# Designing a nanobody against a UspA domain

The target is a UspA (universal stress protein A) domain-containing protein from Eubacteriales, and the binder is a nanobody of 117 residues.

Target sequence: MNQPSVVVCVTDQQSCVRLIHEGSRISVENSLPLYVLSVVPLKVAPRSCGEALEYLFSASREAGAEMTVFYHCDVLSTALSFIHKRNAAHVVLGQGSTADSSFIKGMMEGCGASIHVVDKNGSKTDYPTSARLDYNRGA

Starting nanobody: EVQLVESGGGLVQPGGSLRLSCVGSGRTIDYSFMGWYRQAPGQEPEFLARISQLGYTFYADSVKGRFTISRDLAKSTVYLQMDYLKPEDTAVYYCNAENFPRGEDAWGQGTQVTVSS

Modelled complex:
């Protein structure tokens, strides 16, 4: 049985280091292991995203987190599979290009973790498990 | 093998201060979730403080504002600064390291802190 964890979902942008820092705060508050996940859509050329991913890999190592990168066309399904495999109790997401309502709704419906959304300014919106009742009834 | 060695314990008067040190082998401090605990005779171990690999900290309510966890990566050392010490702080103090990727959980031998007039 896997111990609970914190999973940080990042894109291939260096600014996502803010999400790793939030994951570290949650991990220290809850004494949980920290994982970083990036799902890169298949249409993205690997060379064009390599610098950002290398930067995030280094930031993940500094945080004591294992970083995993998948190249896949189904970003939500791949992320949810990883989240279940790691028994995530907390998931950290960025607001921006990946923070549309359908992705966040999919995460709410697909996992039992508390969800933390961090915007570009560092402001955080938290969706604890108890808030999921509304999503489950409305989905 | 992960090894942790605490030092800095001793006898101190009420209201005094001590700084505990924990030296870790290799790069343990860099990659580990580091913490301080204490145990008085006949009692359960009590969590005091922890520090993440990025330096974020979390404190037990009983010591918040009086104790400070910090580290010096160049010296492979984690510290616990203890201020305004009380007789109730008398215990053996332990350093702990958790390296989740390697599955390692290590404890030091402990250092005695005695607060008495």
């Amino acid at each position: 049985m896997n111990q609970p964890s914190v999973v940080v979902c990042v894109t291939d942008q260096q600014s996502c280091v803010r999400l790793i820092h939030e994951g570290s705060r949650i991990s220290v508050e809850n004494s949980l292991p920290l994982y970083v996940l990036s799902v890169v859509p298949l249409k993205v050329a690997p060379r064009s995203c390599g610098e950002a991913l290398e930067y995030l890999f280094s930031a993940s190592r500094e945080a004591g987190a294992e970083m995993t990168v998948f190249y896949h066309c189904d970003v939500l399904s791949t992320a949810l599979s990883f989240i279940h495999k790691r028994n995530a109790a907390h998931v950290v997401l960025g607001q921006g290009s990946t923070a549309d309502s359908s992705f966040i709704k999919g995460m709410m419906e697909g996992c039992g973790a508390s969800i933390h959304v961090v915007d570009k300014n560092g402001s955080k919106t938290d969706y604890p498990t108890s808030a999921r009742l509304d999503y489950n009834r409305g989905a | 093998e992960v090894q942790l060695v605490e030092s800095g314990g001793g006898l101190v008067q009420p209201g005094g201060s001590l700084r505990l040190s924990c030296v870790g082998s290799g790069r343990t401090i860099d990659y580990s979730f580091m913490g301080w605990y204490r145990q008085a005779p006949g009692q359960e171990p009590e969590f005091l403080a922890r520090i993440s690999q990025l330096g974020y900290t979390f404190y037990a309510d009983s010591v918040k504002g009086r104790f400070t966890i910090s580290r010096d990566l160049a010296k492979s050392t984690v510290y616990l600064q203890m201020d305004y010490l009380k007789p109730e702080d008398t215990a053996v103090y332990y350093c702990n390291a958790e390296n989740f990727p390697r599955g390692e959980d290590a404890w030091g031998q402990g250092t005695q802190v005695t607060v008495s007039s």

Residues are numbered sequentially along each chain, without an antibody numbering scheme. The site on the target comprises a helical stretch from H21 to E29, a second helical patch at R61, E62 and A63, and nearby loop residues including Q3, S31, L32, P33 and G64. The starting nanobody meets it with CDR2, along with F33 of CDR1 and F100 of CDR3.

All structures and binding effects here are predictions from computer-generated interfaces, not measurements. Each mutant is compared with its parent sequence, the best design up to that point.

## 1. Q53H

Consider Q53H in CDR2. Relative to the parent sequence, predicted affinity is sharply lowered.

The parent's glutamine rests against target A63 and G64, whereas the mutant cannot be placed reliably. A rigid imidazole ring may fit this spot less readily than a flexible amide side chain. Q53 stays.

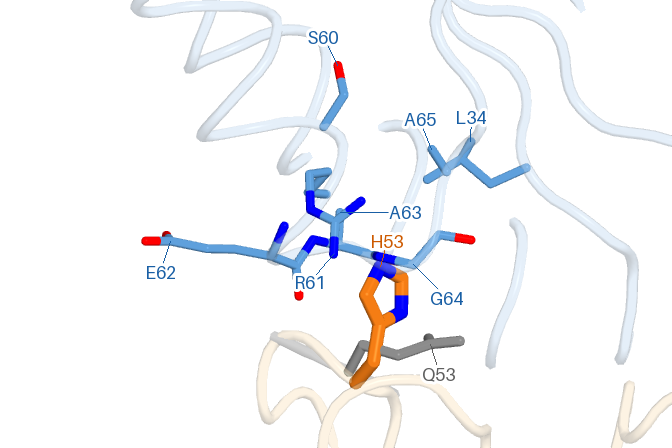
Q53H laid onto the parent's pose near target A63 and G64, with the old side chain gray, the new one orange and target residues blue. These views use one predicted model apiece and draw its polar contacts as dashes; some don't hold up in repeat predictions, and the text doesn't count them.

## 2. I51W

I51W in CDR2 likely disfavors complex formation, according to the prediction.

The isoleucine only grazes target V28, and no dependable complex emerges with tryptophan. So little contact does not explain the loss, though the bulky indole could disturb the loop itself. I51 stays.

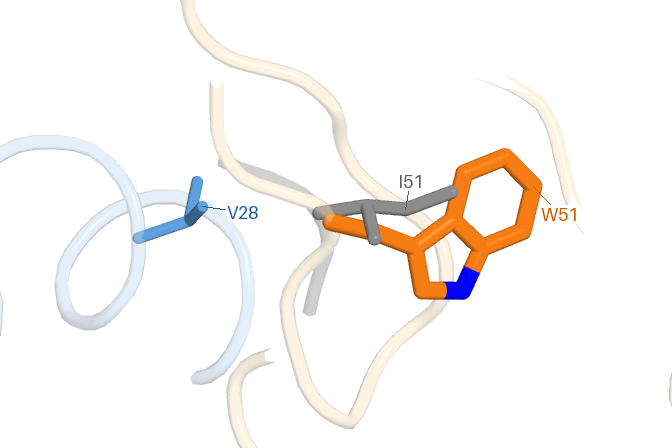
I51W laid onto the parent's pose beside target V28.

## 3. Y31R

The Y31R mutant, altered in CDR1, is predicted to bind more tightly than the parent sequence.

The tyrosine hardly reaches target R61. Arginine brings a positive charge close to that positive residue, which would normally be unfavorable, so the local contact does not explain the gain. Elsewhere, binder E98 acquires a hydrogen bond to target S31, and binder F58 loses contact with target V28. The benefit may therefore come from a small resettling of the interface. Y31R is carried forward.

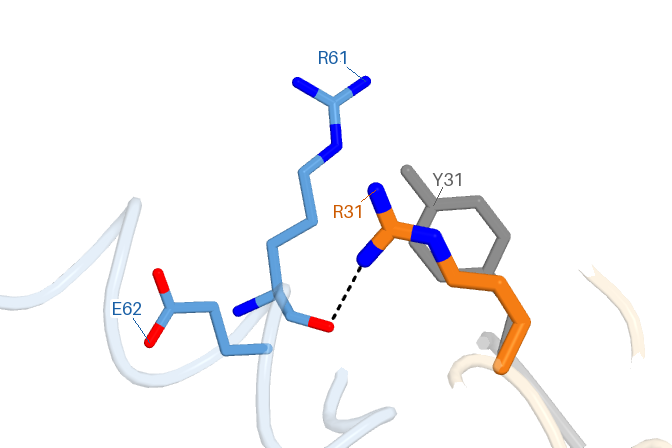
Y31R with target R61 and E62.

## 4. F58A

Consider F58A in CDR2. Relative to the parent sequence, predicted affinity is raised.

Phenylalanine lies against target E29, and alanine keeps that contact. The ring thus seems dispensable, and removing a large hydrophobic group from beside a carboxylate may leave the charge better exposed to water. F58A joins the parent sequence.

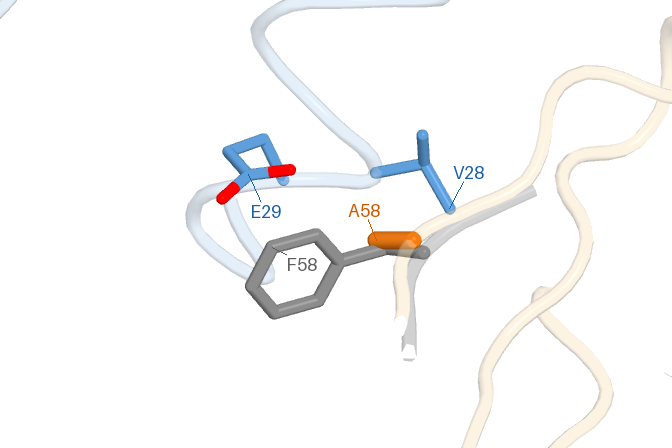
F58A with target V28 and E29.

## 5. Q53P

Q53P is predicted to disfavor complex formation.

Proline keeps the contact with target A63 but gives up G64. Other contacts shift too: binder R50 gains a hydrogen bond to target S31, binder A58 reaches target V28, and binder P101 reaches target G64, while binder F33 leaves target S31. Proline restricts the backbone and may reseat the loop, but in this sequence the new contacts bring no net benefit. Q53 stays.

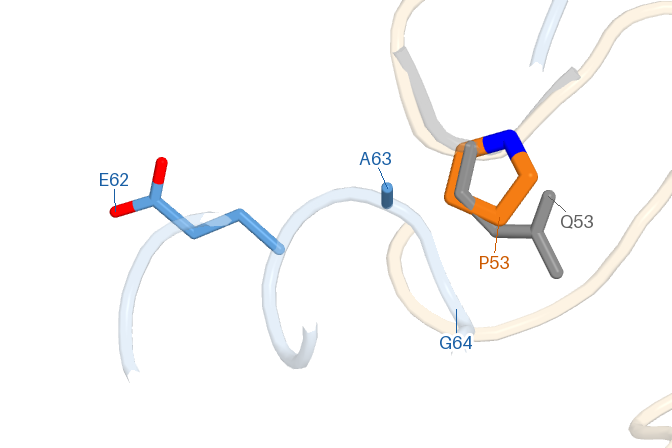
Q53P with target E62, A63 and G64.

## 6. L54F

The L54F mutant, altered in CDR2, is expected to bind far less tightly than the parent sequence.

Leucine nestles among target H21, S24, E62 and A63, bridging the helical parts of the site. With phenylalanine, the binding geometry is uncertain. Both side chains are hydrophobic, so the likely difficulty is fitting a larger, flat ring into the leucine's space. L54 stays.

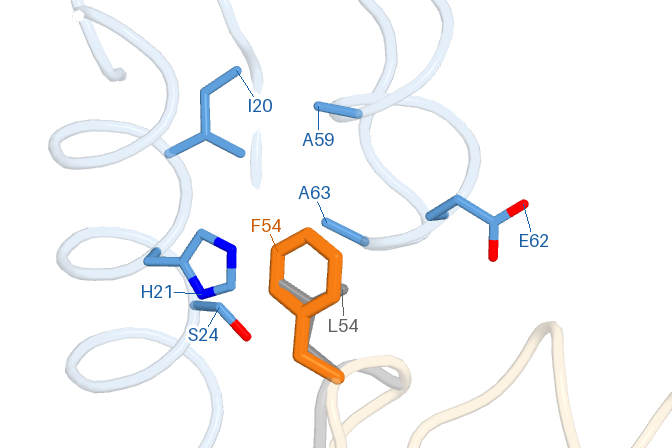
L54F among target residues including H21, S24, E62 and A63.

## 7. L54G, A58S and F100M

Consider L54G and A58S in CDR2 together with F100M in CDR3. Predicted affinity falls far below that of the parent sequence.

No reliable complex is obtained. Glycine removes the side chain bridging the target helices, serine adds a hydroxyl near target E29, and methionine replaces the ring that covers target Q3, S31, L32 and P33. Lost hydrophobic packing is a plausible cause, but the effects cannot be separated. None is kept.

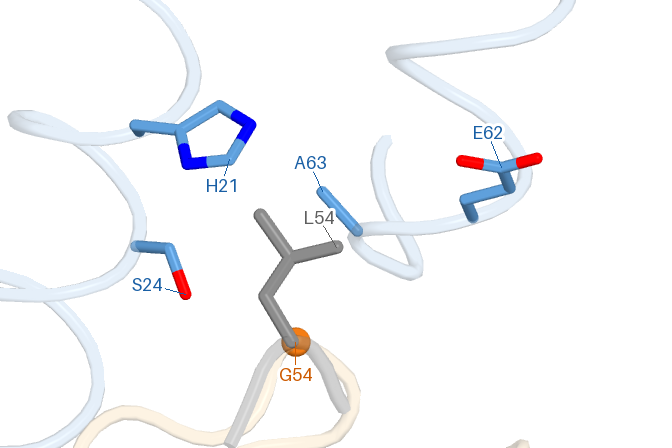
L54G laid onto the parent's pose among target H21, S24, E62 and A63.

## 8. F33I, R50I and T57V

Combining F33I in CDR1 with R50I and T57V in CDR2 is predicted to disfavor complex formation strongly.

In the parent, F33 lies against target S27, V28 and S31. Binder R50 hydrogen-bonds to the backbone of target V28 and touches V28 and S31, while binder T57 only brushes V28. The mutant has no trustworthy placement. Isoleucine's side chain cannot replace the arginine's hydrogen bond, which may matter, although any of the substitutions could contribute. All are dropped.

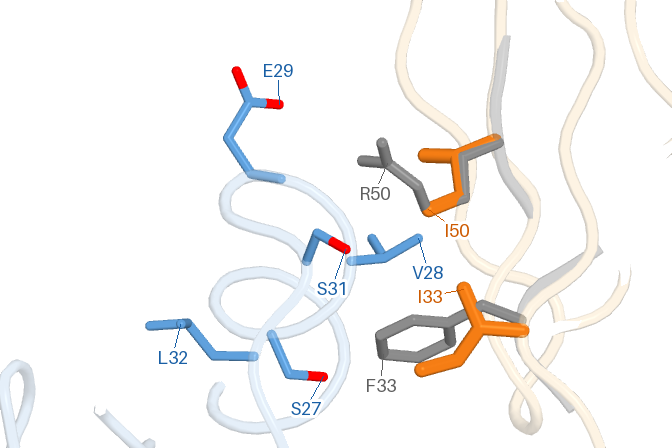
R50I and F33I laid onto the parent's pose near target S27, V28 and S31.

## 9. S52M

The S52M mutant, altered in CDR2, should bind much less tightly than the parent sequence, by the prediction.

Serine hydrogen-bonds to target S24 and sits against target V28, while the mutant finds no convincing fit. Methionine lacks the hydroxyl and is considerably longer, suggesting that this position close to the helix needs a small polar group. S52 stays.

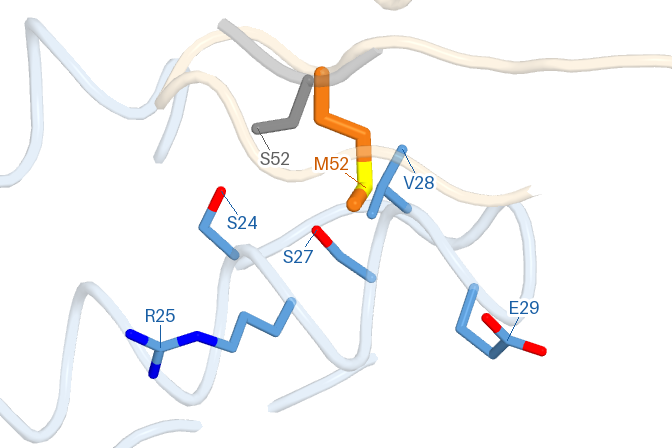
S52M laid onto the parent's pose near target S24 and V28.

## 10. S52T, Y56M and T57N

Consider S52T, Y56M and T57N, all in CDR2. Relative to the parent sequence, predicted affinity is greatly lowered.

The parent's Y56 hydrogen-bonds to target H21 and R25 and lies along H21, S24 and R25. Methionine offers neither its ring nor its hydroxyl. Threonine at binder position 52 keeps a hydroxyl but adds a methyl group near the helix, and position 57 has little contact to lose. The mutant's placement is unresolved, and no single substitution can be blamed. None is kept.

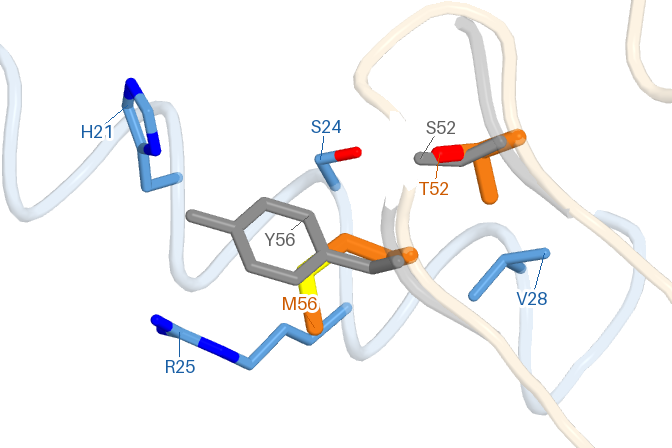
Y56M and S52T laid onto the parent's pose near target H21, S24, R25 and V28.

## 11. Q53K

Q53K is expected to disfavor complex formation strongly.

Glutamine's fit against target A63 and G64 gives way to an uncertain complex. Lysine might seem attractive with target E62 nearby, but there is no evidence of a salt bridge. A long, charged side chain may be poorly accommodated against these small, uncharged residues. Q53 stays.

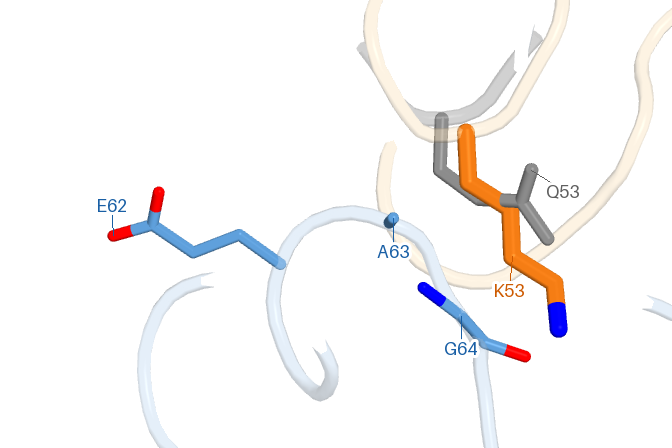
Q53K laid onto the parent's pose near target E62, A63 and G64.

## 12. Q53D, L54T and E98I

The mutant with Q53D and L54T in CDR2 and E98I in CDR3 is predicted to bind far less tightly than the parent sequence.

It cannot be positioned with confidence. Aspartate would put negative charge near target E62, threonine offers less hydrophobic surface between the target helices, and isoleucine cannot make the side-chain hydrogen bond that glutamate offers target S31. Each is a possible cost, and all are discarded.

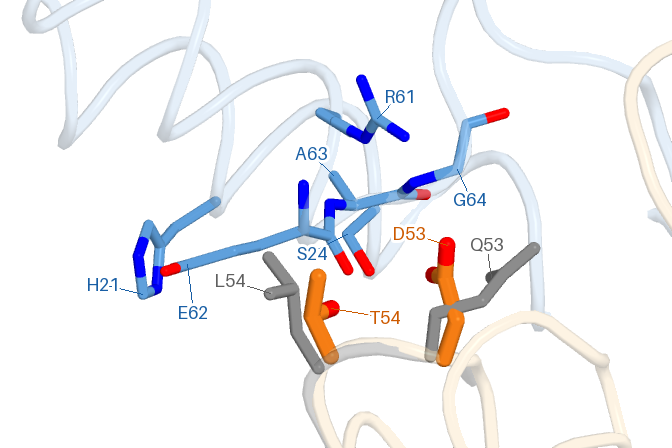
L54T and Q53D laid onto the parent's pose near target H21, S24, E62, A63 and G64.

## 13. F33N, Q53P and P101V

Consider F33N in CDR1, Q53P in CDR2 and P101V in CDR3. Relative to the parent sequence, predicted affinity is greatly raised.

Where phenylalanine simply rested on target S27, V28 and S31, asparagine hydrogen-bonds to S27 and still touches V28. A small amide plausibly suits this serine-bearing surface. Binder P53 again contacts target A63 without G64, and neither residue at binder position 101 makes a steady target contact. Meanwhile, binder R31 now packs against target R61, and binder E98 against target S31.

Q53P alone was unfavorable, so either its effect depends on context or the other substitutions outweigh it. The gain belongs to the combination, which becomes the parent sequence.

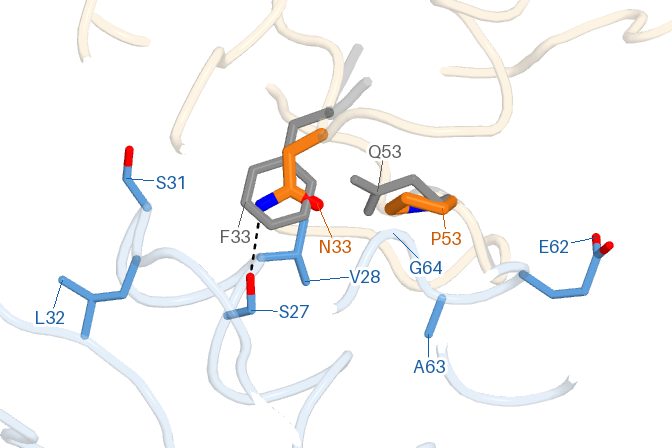
F33N and Q53P near target S27, V28, S31, A63 and G64.

## 14. P53L

P53L is predicted to disfavor complex formation strongly.

The compact proline touches target A63, whereas the leucine mutant has no well-defined complex. Leucine releases the backbone constraint and adds branched bulk. Together with the histidine and lysine results, this suggests that the position is sensitive to shape. P53 stays.

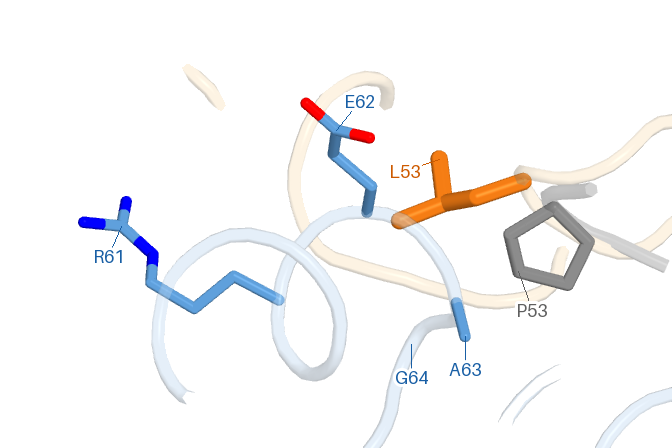
P53L near target E62, A63 and G64.

## 15. Y56N

The Y56N mutant is expected to bind much less tightly than the parent sequence.

Asparagine makes a new hydrogen bond to target S24 and still touches R25. However, the tyrosine's hydrogen bonds to target H21 and R25 disappear, as does its packing against H21 and S24. A short amide apparently cannot replace the ring's reach and surface. Y56 stays.

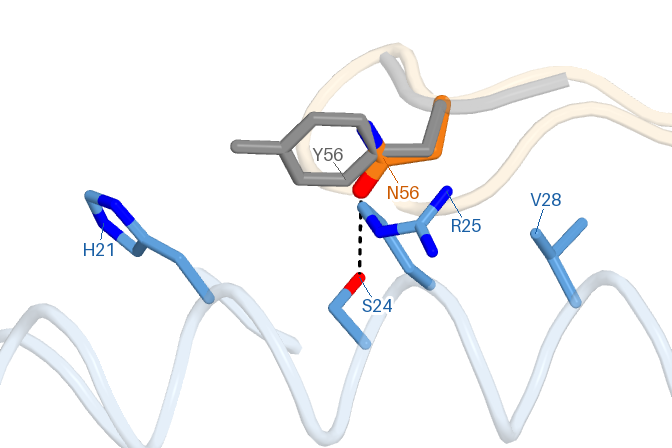
Y56N with target H21, S24, R25 and V28.

## What this target wants from a binder

The best design is mutant 13, which carries Y31R, F33N, Q53P, F58A and P101V. It has a confidently modelled interface and is predicted to bind far better than the starting nanobody.

Final sequence: EVQLVESGGGLVQPGGSLRLSCVGSGRTIDRSNMGWYRQAPGQEPEFLARISPLGYTAYADSVKGRFTISRDLAKSTVYLQMDYLKPEDTAVYYCNAENFVRGEDAWGQGTQVTVSS

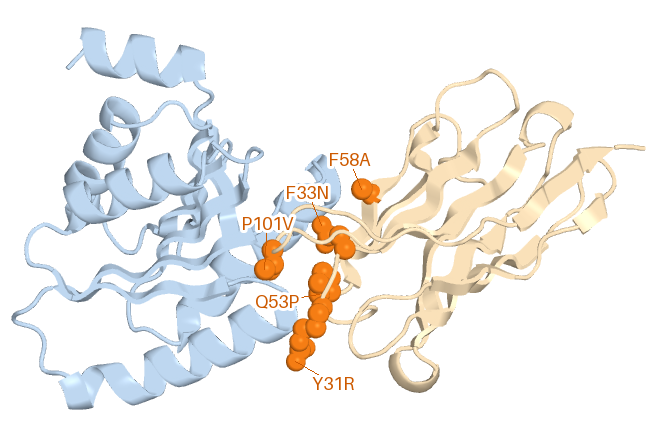
The final complex, with the target pale blue, the binder pale orange and side chains that differ from the start as orange spheres.

The predictions favor keeping the core of CDR2: a small hydroxyl at binder position 52 for target S24, leucine at 54 between the target helices, and tyrosine at 56 for target H21 and R25. Binder R50 bonds to the backbone of target V28, and binder E98 and F100 engage the loop around target S31, though these positions were only varied in combinations.

Around that core, the predictions favor arginine at binder position 31, despite the nearby like charge, and a small side chain at 58 beside target E29. They also favor N33, which bonds to target S27, as a set with P53 and V101.

They argue against added bulk at binder positions 51, 52 and 54, against histidine, lysine or leucine at 53, and against trading the ring at 56 for a short polar group.